The target is the DNA-directed RNA polymerase subunit delta from Spiroplasma: MQNETLIEIAYSFLCKKEKSSFNEIWTHVKKQCNISKENEEKFAGELYTGMILNANFFLKNDKFWYKRSEVSLEEIKEQLTRVEIPSNKEDE

The starting binder, a nanobody numbered sequentially from its first residue: QVQLVESGGGSVQAGGSLRLSCAASGQTQYLNVYGWFRQAPGKEREGVAALWDVLDKTYYADSVKGRFTVSLDNAKNTVYLQMNSLKPEDTALYYCAAGFAGKFGRLSEKQYDYWGQGTQVTVSA

This is the structural model for those sequences.
Amino acid sequence: MQNETLIEIAYSFLCKKEKSSFNEIWTHVKKQCNISKENEEKFAGELYTGMILNANFFLKNDKFWYKRSEVSLEEIKEQLTRVEIPSNKEDE
Amino acid sequence: QVQLVESGGGSVQAGGSLRLSCAASGQTQYLNVYGWFRQAPGKEREGVAALWDVLDKTYYADSVKGRFTVSLDNAKNTVYLQMNSLKPEDTALYYCAAGFAGKFGRLSEKQYDYWGQGTQVTVSA
Repeated sequence: MQNETLIEIAYSFLCKKEKSSFNEIWTHVKKQCNISKENEEKFAGELYTGMILNANFFLKNDKFWYKRSEVSLEEIKEQLTRVEIPSNKEDE
Repeated sequence: QVQLVESGGGSVQAGGSLRLSCAASGQTQYLNVYGWFRQAPGKEREGVAALWDVLDKTYYADSVKGRFTVSLDNAKNTVYLQMNSLKPEDTALYYCAAGFAGKFGRLSEKQYDYWGQGTQVTVSA
């Protein structure tokens, strides 16, 4: 629930730009959601993992995030064959 | 898959300095968290320093604060541990670790998905 809200805010921010670093996105999300310092690490980690798994976001080798709709299919295929997508599994 | 290779270990007199390096190769673009751990003979492995790249934050064990500095060179995919004012109790096998997200304790081993083989640091009195 919280993570889905963070993702929506992050995507809205990214849509206003050609590309963005995670730090820029996180700074915006943190401010918009009034996230406390004690929760910062938890939610930043959740957002980062969520962005990796979300079909609207694409992380290129320059470590900037792009809207996936603006990345060519060839570039997506090349990167996926070179990089194993991290698991979103958590320990209990 | 990611591979981590530590280097820079060796022997030094107390009060000396060493810089450890950890080169990451493979699928490194998603790496976000880096850590240094150490294990002295007969002791459990303990966290020494951590760096959260996307948060631009570093963390240190109390025993090394002010003496050790962790840093990252993204262009080389290499994380460093600068160790100053070394003490005999810093003698240990030092491991580099890396992972994707900071969902566990900053110096917790469960935080990290990939580990190096270790590099020995020996500090003589």

All structures and binding effects described here come from computation; none has been measured in a laboratory.

## Step 1: positions 29 and 100

What happens with alanine in place of Gln29 (CDR1) and valine in place of Phe100 (CDR3)? Gln29 only brushes target residues such as Leu59 and Lys63, while Phe100 packs against the target's Pro86.

Prediction: the pair is tolerated, scoring level with the parent sequence, which stays unchanged. Ala29 still makes only light contacts. Val100 keeps Pro86 and adds the target's Tyr48, but the binder's Arg106 loses its salt bridge with Glu41. These changes may offset each other.

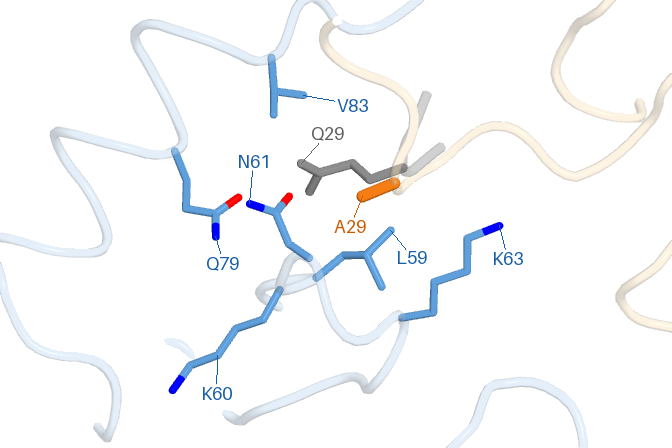
Alanine in place of Gln29, with the old side chain in gray, the new one in orange and target residues including Leu59, Lys63 and Val83 in blue. Only one of the repeated predictions is pictured each time, with dashes for its possible hydrogen bonds; a bond that most other predictions lack is treated as absent in the text.

## Step 2: positions 54 and 56

How does the binder respond to isoleucine in place of Val54 and glutamate in place of Asp56, both in CDR2? Val54 packs on the target's Phe22 and Tyr48, and its backbone hydrogen-bonds to Asn23. Asp56 lies at the edge, grazing Asn23.

Prediction: the double mutation is tolerated, with no real change, and is not carried forward. Ile54 keeps Phe22 and Tyr48 but loses the backbone hydrogen bond; Glu56 still just grazes Asn23. Both swaps preserve the character of the side chain, which probably explains the small effect.

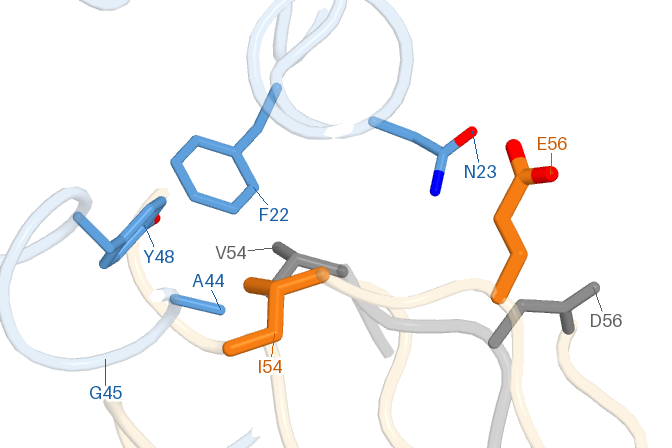
Isoleucine in place of Val54 and glutamate in place of Asp56, near the target's Phe22, Asn23 and Tyr48.

## Step 3: positions 104 and 106

Can CDR3 accept leucine in place of Phe104 and serine in place of Arg106? Phe104 packs on the target's Asp91, and Arg106 forms a salt bridge with Glu41.

Prediction: it can, in silico, scoring about even with the parent sequence, which is kept. Leu104 has no lasting contact and Ser106 only skims Glu41. The contacts do not explain why losing both interactions costs so little.

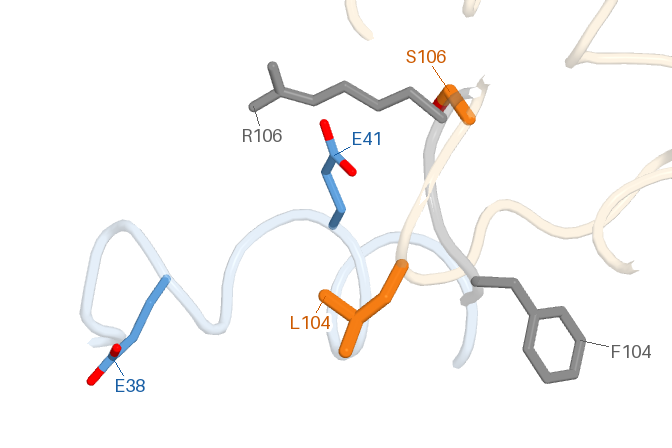
Leucine in place of Phe104 and serine in place of Arg106, with the old binder laid onto the new pose near the target's Glu38 and Glu41.

## Step 4: positions 59 and 102

What is the effect of glutamate in place of Tyr59 (CDR2) and alanine in place of Gly102 (CDR3)? Tyr59 packs on and hydrogen-bonds to the target's Glu41. Gly102 lightly touches Glu41 and Gly45.

Prediction: tolerated, neither above nor below the parent sequence, which carries on as before. Glu59 loses its hold on Glu41, plausibly because like charges repel. The binder's Lys57 shifts its salt bridge from Glu40 to Glu41, which may compensate.

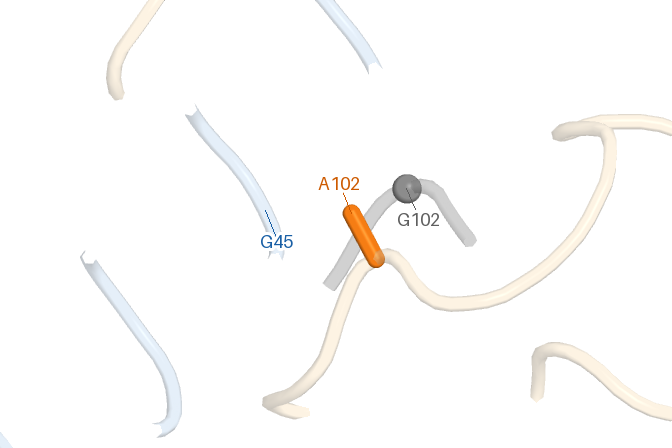
Alanine in place of Gly102, beside the target's Gly45.

## Step 5: positions 31 and 101

Does it matter to have methionine in place of Leu31 (CDR1) and glycine in place of Ala101 (CDR3)? Leu31 makes slight contact with the target's Tyr48 and Lys63; Ala101 packs on Gly45.

Prediction: hardly at all. The pair is tolerated, and the parent sequence remains. Met31 grazes Lys63, while Gly101 makes light contacts with Gly45, Tyr48 and Thr49. The binder's Trp52 gains packing on Ala44 and Gly45 as Leu55 loses Glu41, so gains and losses may balance.

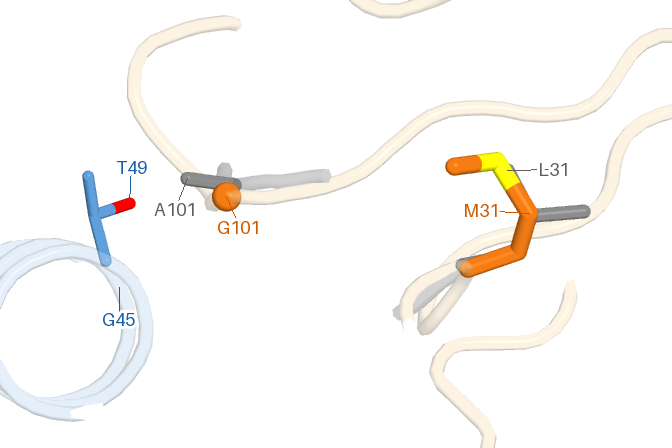
Methionine in place of Leu31 and glycine in place of Ala101, near the target's Gly45 and Thr49.

## Step 6: position 106 alone

What if tyrosine stands in place of Arg106? This CDR3 arginine forms a salt bridge with the target's Glu41.

Prediction: the mutation is damaging, and the parent sequence keeps its arginine. No reliable pose emerges, so there are no new contacts to read. Lost charge alone is a weak explanation, since serine here was tolerated alongside another mutation; the bulk of the aromatic ring may be the problem.

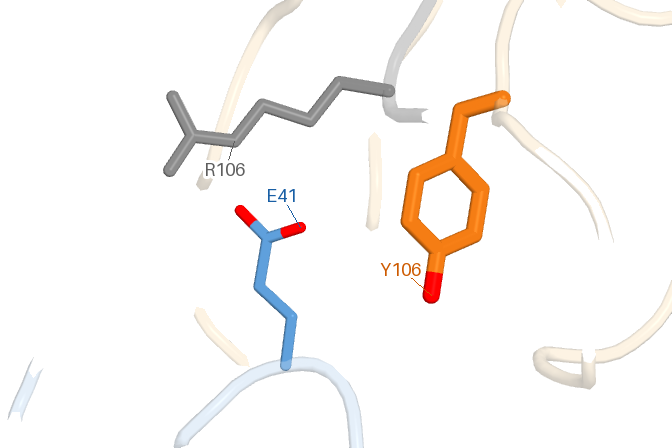
Tyrosine in place of Arg106, near the target's Glu41.

## Step 7: position 101 alone

How does histidine fare in place of Ala101, the small CDR3 residue that packs on the target's Gly45?

Prediction: it is tolerated, with a score close to that of the parent sequence, which does not change. His101 exchanges the Gly45 contact for a light touch on Thr49. A larger, more polar side chain seems to fit here without finding a firm partner.

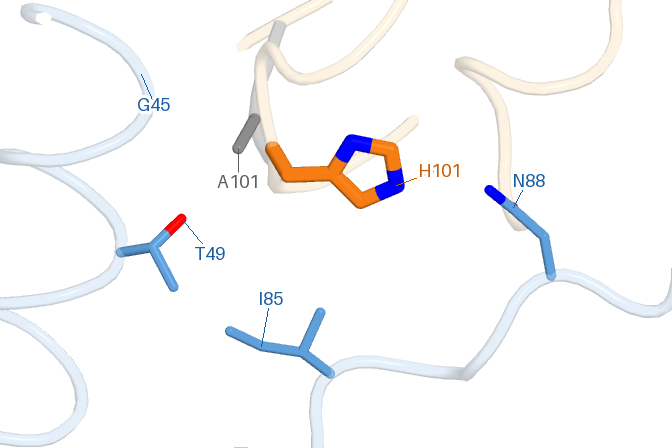
Histidine in place of Ala101, near the target's Gly45, Thr49, Ile85 and Asn88.

## Step 8: positions 57 and 100

What follows from arginine in place of Lys57 (CDR2) and valine in place of Phe100 (CDR3)? Lys57 forms a salt bridge with the target's Glu40, and Phe100 packs on Pro86.

Prediction: this pair outperforms the parent sequence in silico, and both mutations are carried forward. Arg57 bridges Glu40 and Glu41 together, despite sitting near the like-charged Lys30 of the target. Val100 now packs on Tyr48. The second salt bridge is a likely contributor, though arginine was not tested alone.

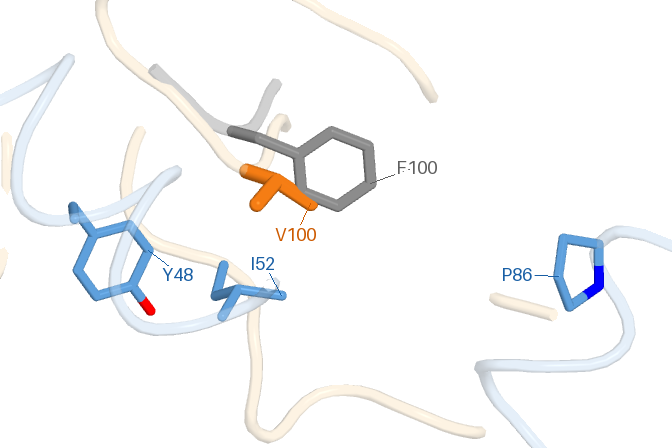
Valine in place of Phe100, near the target's Tyr48, Ile52 and Pro86.

## Step 9: positions 30, 32 and 57

What do phenylalanine in place of Tyr30, glutamine in place of Asn32 (both CDR1) and tyrosine in place of Arg57 do together? Tyr30 packs on the target's Ile52, Leu59 and Val83, with a backbone hydrogen bond to Tyr48. Asn32 packs on Tyr48, and Arg57 bridges Glu40 and Glu41.

Prediction: the trio is strongly damaging, falling far below the parent sequence, which is retained. No dependable pose remains. Removing the positive charge opposite two glutamates is a plausible cause, but the three effects cannot be separated.

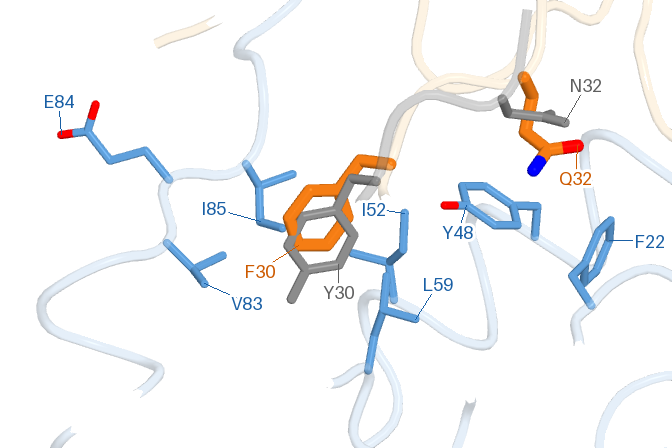
Phenylalanine in place of Tyr30 and glutamine in place of Asn32, near target residues including Tyr48, Ile52 and Leu59.

## Step 10: positions 27 and 53

Can the binder take asparagine in place of Gln27 (CDR1) and leucine in place of Asp53 (CDR2)? Gln27 packs on the target's Arg82 and Val83 and hydrogen-bonds to the backbone of Arg82. Asp53 forms a salt bridge with Lys63.

Prediction: the pair is expected to weaken binding, so neither mutation is kept. The model settles on no trustworthy pose. Leucine cannot replace the charge pairing with Lys63, which may contribute, but asparagine's share is unknown.

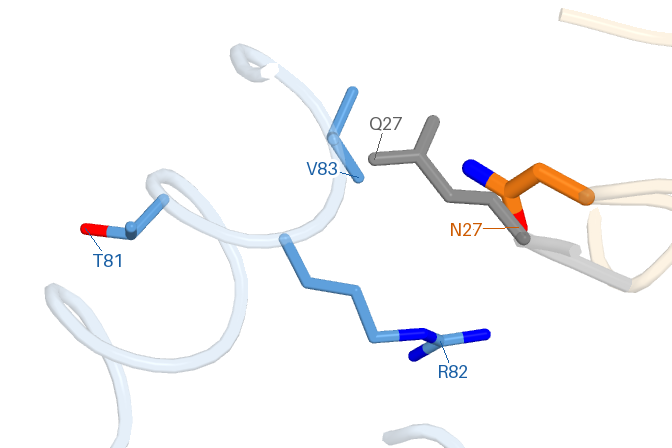
Asparagine in place of Gln27, near the target's Thr81, Arg82 and Val83.

## Step 11: positions 31 and 59

What is the result of alanine in place of Leu31 and valine in place of Tyr59? Leu31 lightly touches the target's Tyr48 and Lys63; Tyr59 packs on and hydrogen-bonds to Glu41.

Prediction: the combination underperforms the parent sequence, which stands. Again the pose is unreliable. Both side chains shrink, which may cost contact, yet glutamate at position 59 was tolerated in another pair, so losing the tyrosine is not a sufficient explanation.

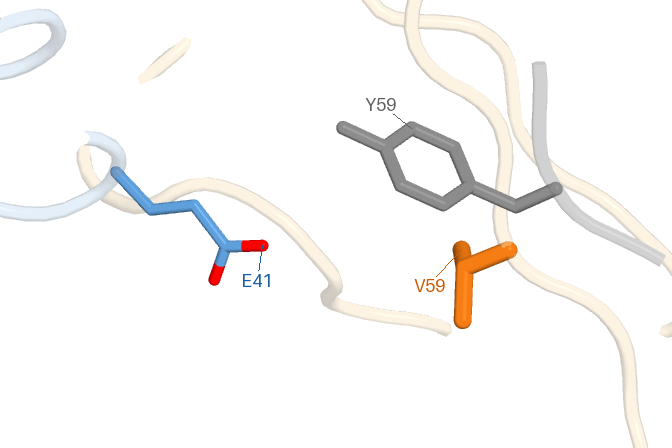
Valine in place of Tyr59, beside the target's Glu41.

## Step 12: positions 29 and 102

What changes with alanine in place of Gln29 and arginine in place of Gly102? Gln29 hydrogen-bonds to the target's Gln79, while Gly102 skims Glu41 and Gly45.

Prediction: the pair is advantageous, and both mutations join the parent sequence. Ala29 packs on Leu59 and Asn61, with a backbone hydrogen bond to Lys63. Arg102 makes only light contact with Gly45 and Thr49, and the binder's Tyr59 loses Glu41. Added positive charge near an acidic patch may help, but the credit cannot be divided.

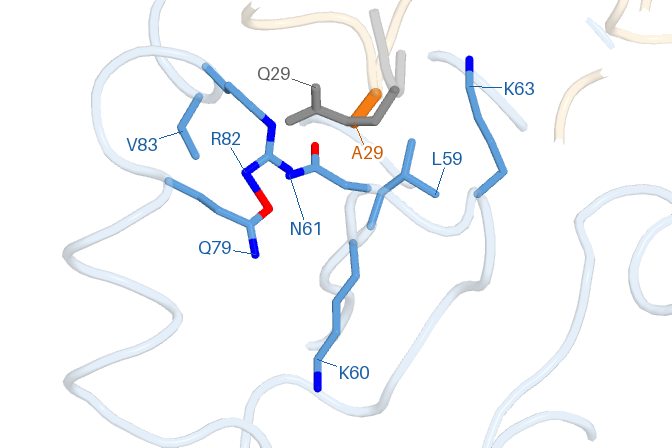
Alanine in place of Gln29, near target residues including Leu59, Asn61 and Lys63.

## Step 13: position 55 alone

What does glutamine do in place of Leu55, a CDR2 residue packed on the target's Trp26, Glu40, Glu41 and Ala44?

Prediction: the mutation is damaging, and leucine stays. Gln55 gains hydrogen bonds to Glu40 and to the backbone of Glu41 and still packs on Glu40 and Ala44, but it loses Trp26. A polar side chain is probably a poor substitute for greasy contact with that tryptophan.

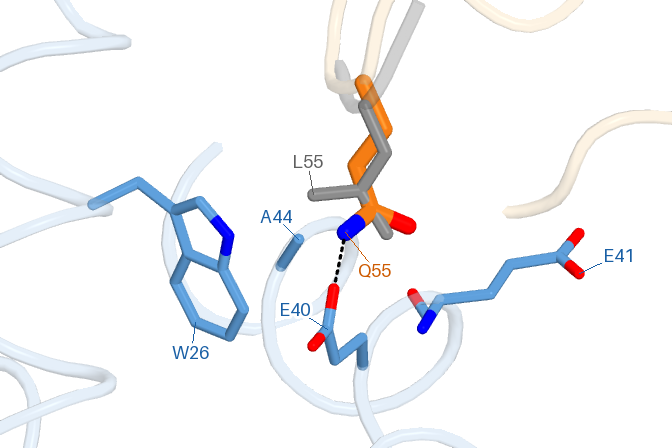
Glutamine in place of Leu55, near the target's Trp26, Glu40, Glu41 and Ala44.

## Step 14: positions 30, 34 and 114

How do aspartate in place of Tyr30, tryptophan in place of Tyr34 (CDR1) and arginine in place of Tyr114 (CDR3) behave together? Tyr30 packs on the target's Ile52, Leu59 and Pro86 and has its backbone hydrogen bond to Tyr48. Tyr34 grazes Lys63; Tyr114 has no stable contact.

Prediction: the set scores below the parent sequence and is dropped. Asp30 keeps only faint contacts, and Trp34 and Arg114 have no lasting ones. Losing an aromatic side chain from a largely hydrophobic site may matter, though the mutations were not separated.

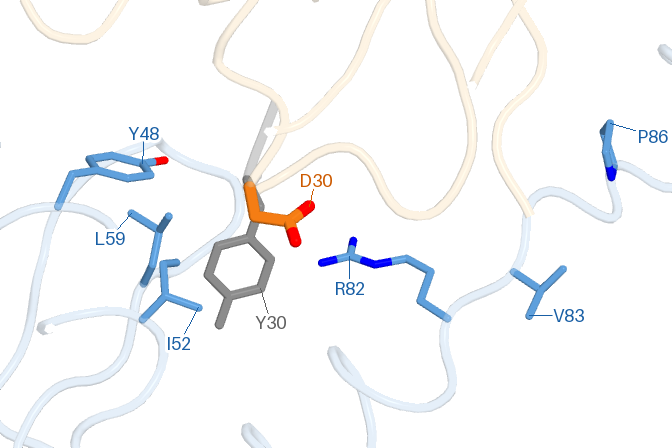
Aspartate in place of Tyr30, near target residues including Tyr48, Ile52, Leu59 and Pro86.

## Step 15: positions 30 and 104

Would phenylalanine in place of Tyr30 and methionine in place of Phe104 be accepted? Tyr30 has the contacts just described, and Phe104 makes a backbone hydrogen bond to the target's Glu41.

Prediction: the pair is expected to weaken binding, leaving the parent sequence as it was. Phe30 keeps the backbone hydrogen bond and its packing on Ile52 and Leu59, but not on Pro86. Met104 has no steady contact. The whole pose shifts, so the cause remains unclear.

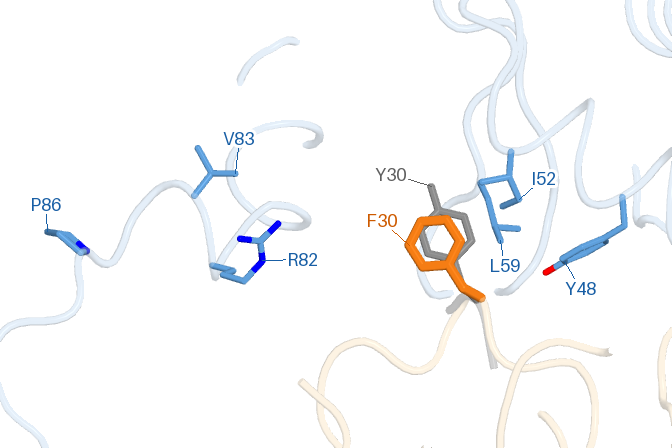
Phenylalanine in place of Tyr30, near target residues including Tyr48, Ile52, Leu59 and Pro86.

## Step 16: position 101 revisited

And valine in place of Ala101? In the current parent sequence, this alanine has no steady contact with the target.

Prediction: the mutation is advantageous, and Val101 is carried forward. It only grazes Thr49. Elsewhere, the binder's Asp113 gains a salt bridge with the target's Lys89, while Thr28 loses a backbone hydrogen bond to Lys63. The direct contacts explain little of the gain; a larger hydrophobic surface may help.

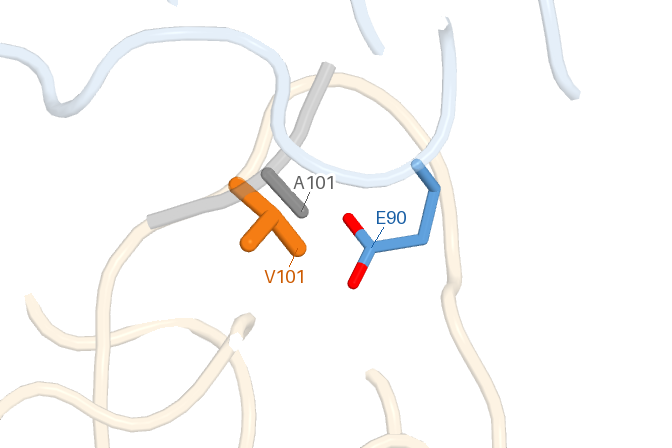
Valine in place of Ala101, near the target's Glu90.

## Step 17: positions 32, 54 and 113

What do serine in place of Asn32, leucine in place of Val54 and asparagine in place of Asp113 (CDR3) do? Asn32 packs on the target's Tyr48; Val54 packs on Phe22, Ala44 and Tyr48; Asp113 bridges Lys89.

Prediction: the trio is predicted to strengthen binding, and all three mutations are kept. Ser32 barely contacts Tyr48, Leu54 holds Phe22 and Tyr48, and Asn113 hydrogen-bonds to the backbone of Glu84. Tyr59 also regains Glu41. Leucine suits a hydrophobic site, but no single mutation can claim the gain.

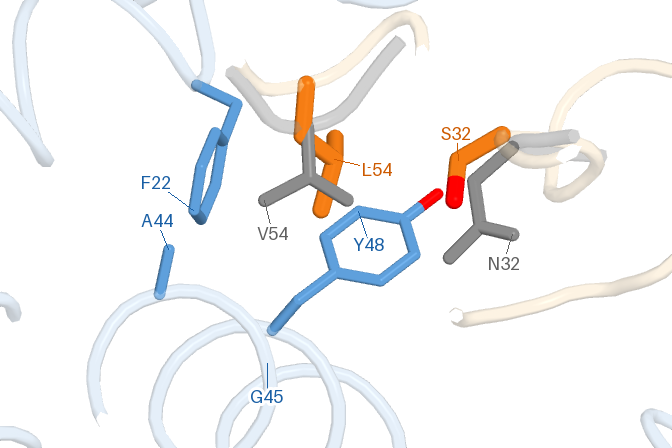
Serine in place of Asn32 and leucine in place of Val54, near the target's Phe22, Ala44, Gly45 and Tyr48.

## The overall best

The last parent sequence is the best of the series, scoring far above the start, with a predicted interface of moderate confidence: QVQLVESGGGSVQAGGSLRLSCAASGQTAYLSVYGWFRQAPGKEREGVAALWDLLDRTYYADSVKGRFTVSLDNAKNTVYLQMNSLKPEDTALYYCAAGVVRKFGRLSEKQYNYWGQGTQVTVSA

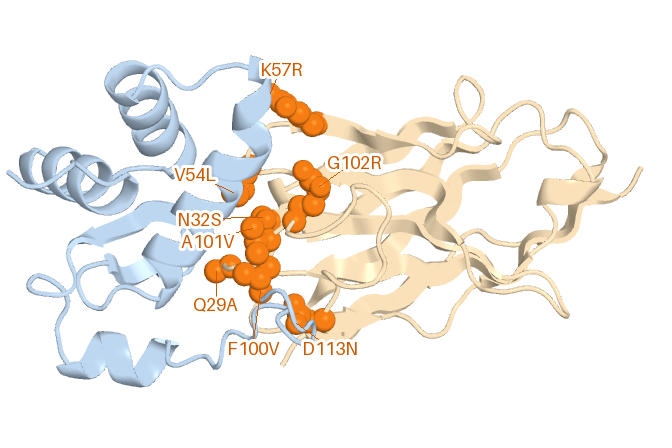
The whole final complex, with the target in pale blue, the binder in pale orange and side chains that differ from the start as orange spheres.

## What this target wants

The predictions favor a hydrophobic core flanked by positive charge. Leucine at position 55, against the target's Trp26 and Ala44, has the clearest support, because polar glutamine alone was damaging. Position 54 suits aliphatic side chains facing Phe22 and Tyr48. At position 30, tyrosine is the safest choice: every set that replaced it scored worse, though always with other mutations present.

Around the target's Glu40 and Glu41, arginine is favored at position 57 and probably at 102; in the final model both form salt bridges there, as does Arg106. Tyrosine at 106 is best avoided, while serine was tolerated in a pair. Aspartate at 53 suits Lys63, although its replacement was tested only alongside another mutation.

Position 101 is forgiving: glycine and histidine were tolerated, and valine was better. Tyr59 makes useful contacts with Glu41 in the final model, but the results at that position are mixed. Above all, the predictions advise against putting polar groups into the greasy core or giving up positive charge opposite the glutamates without a good replacement.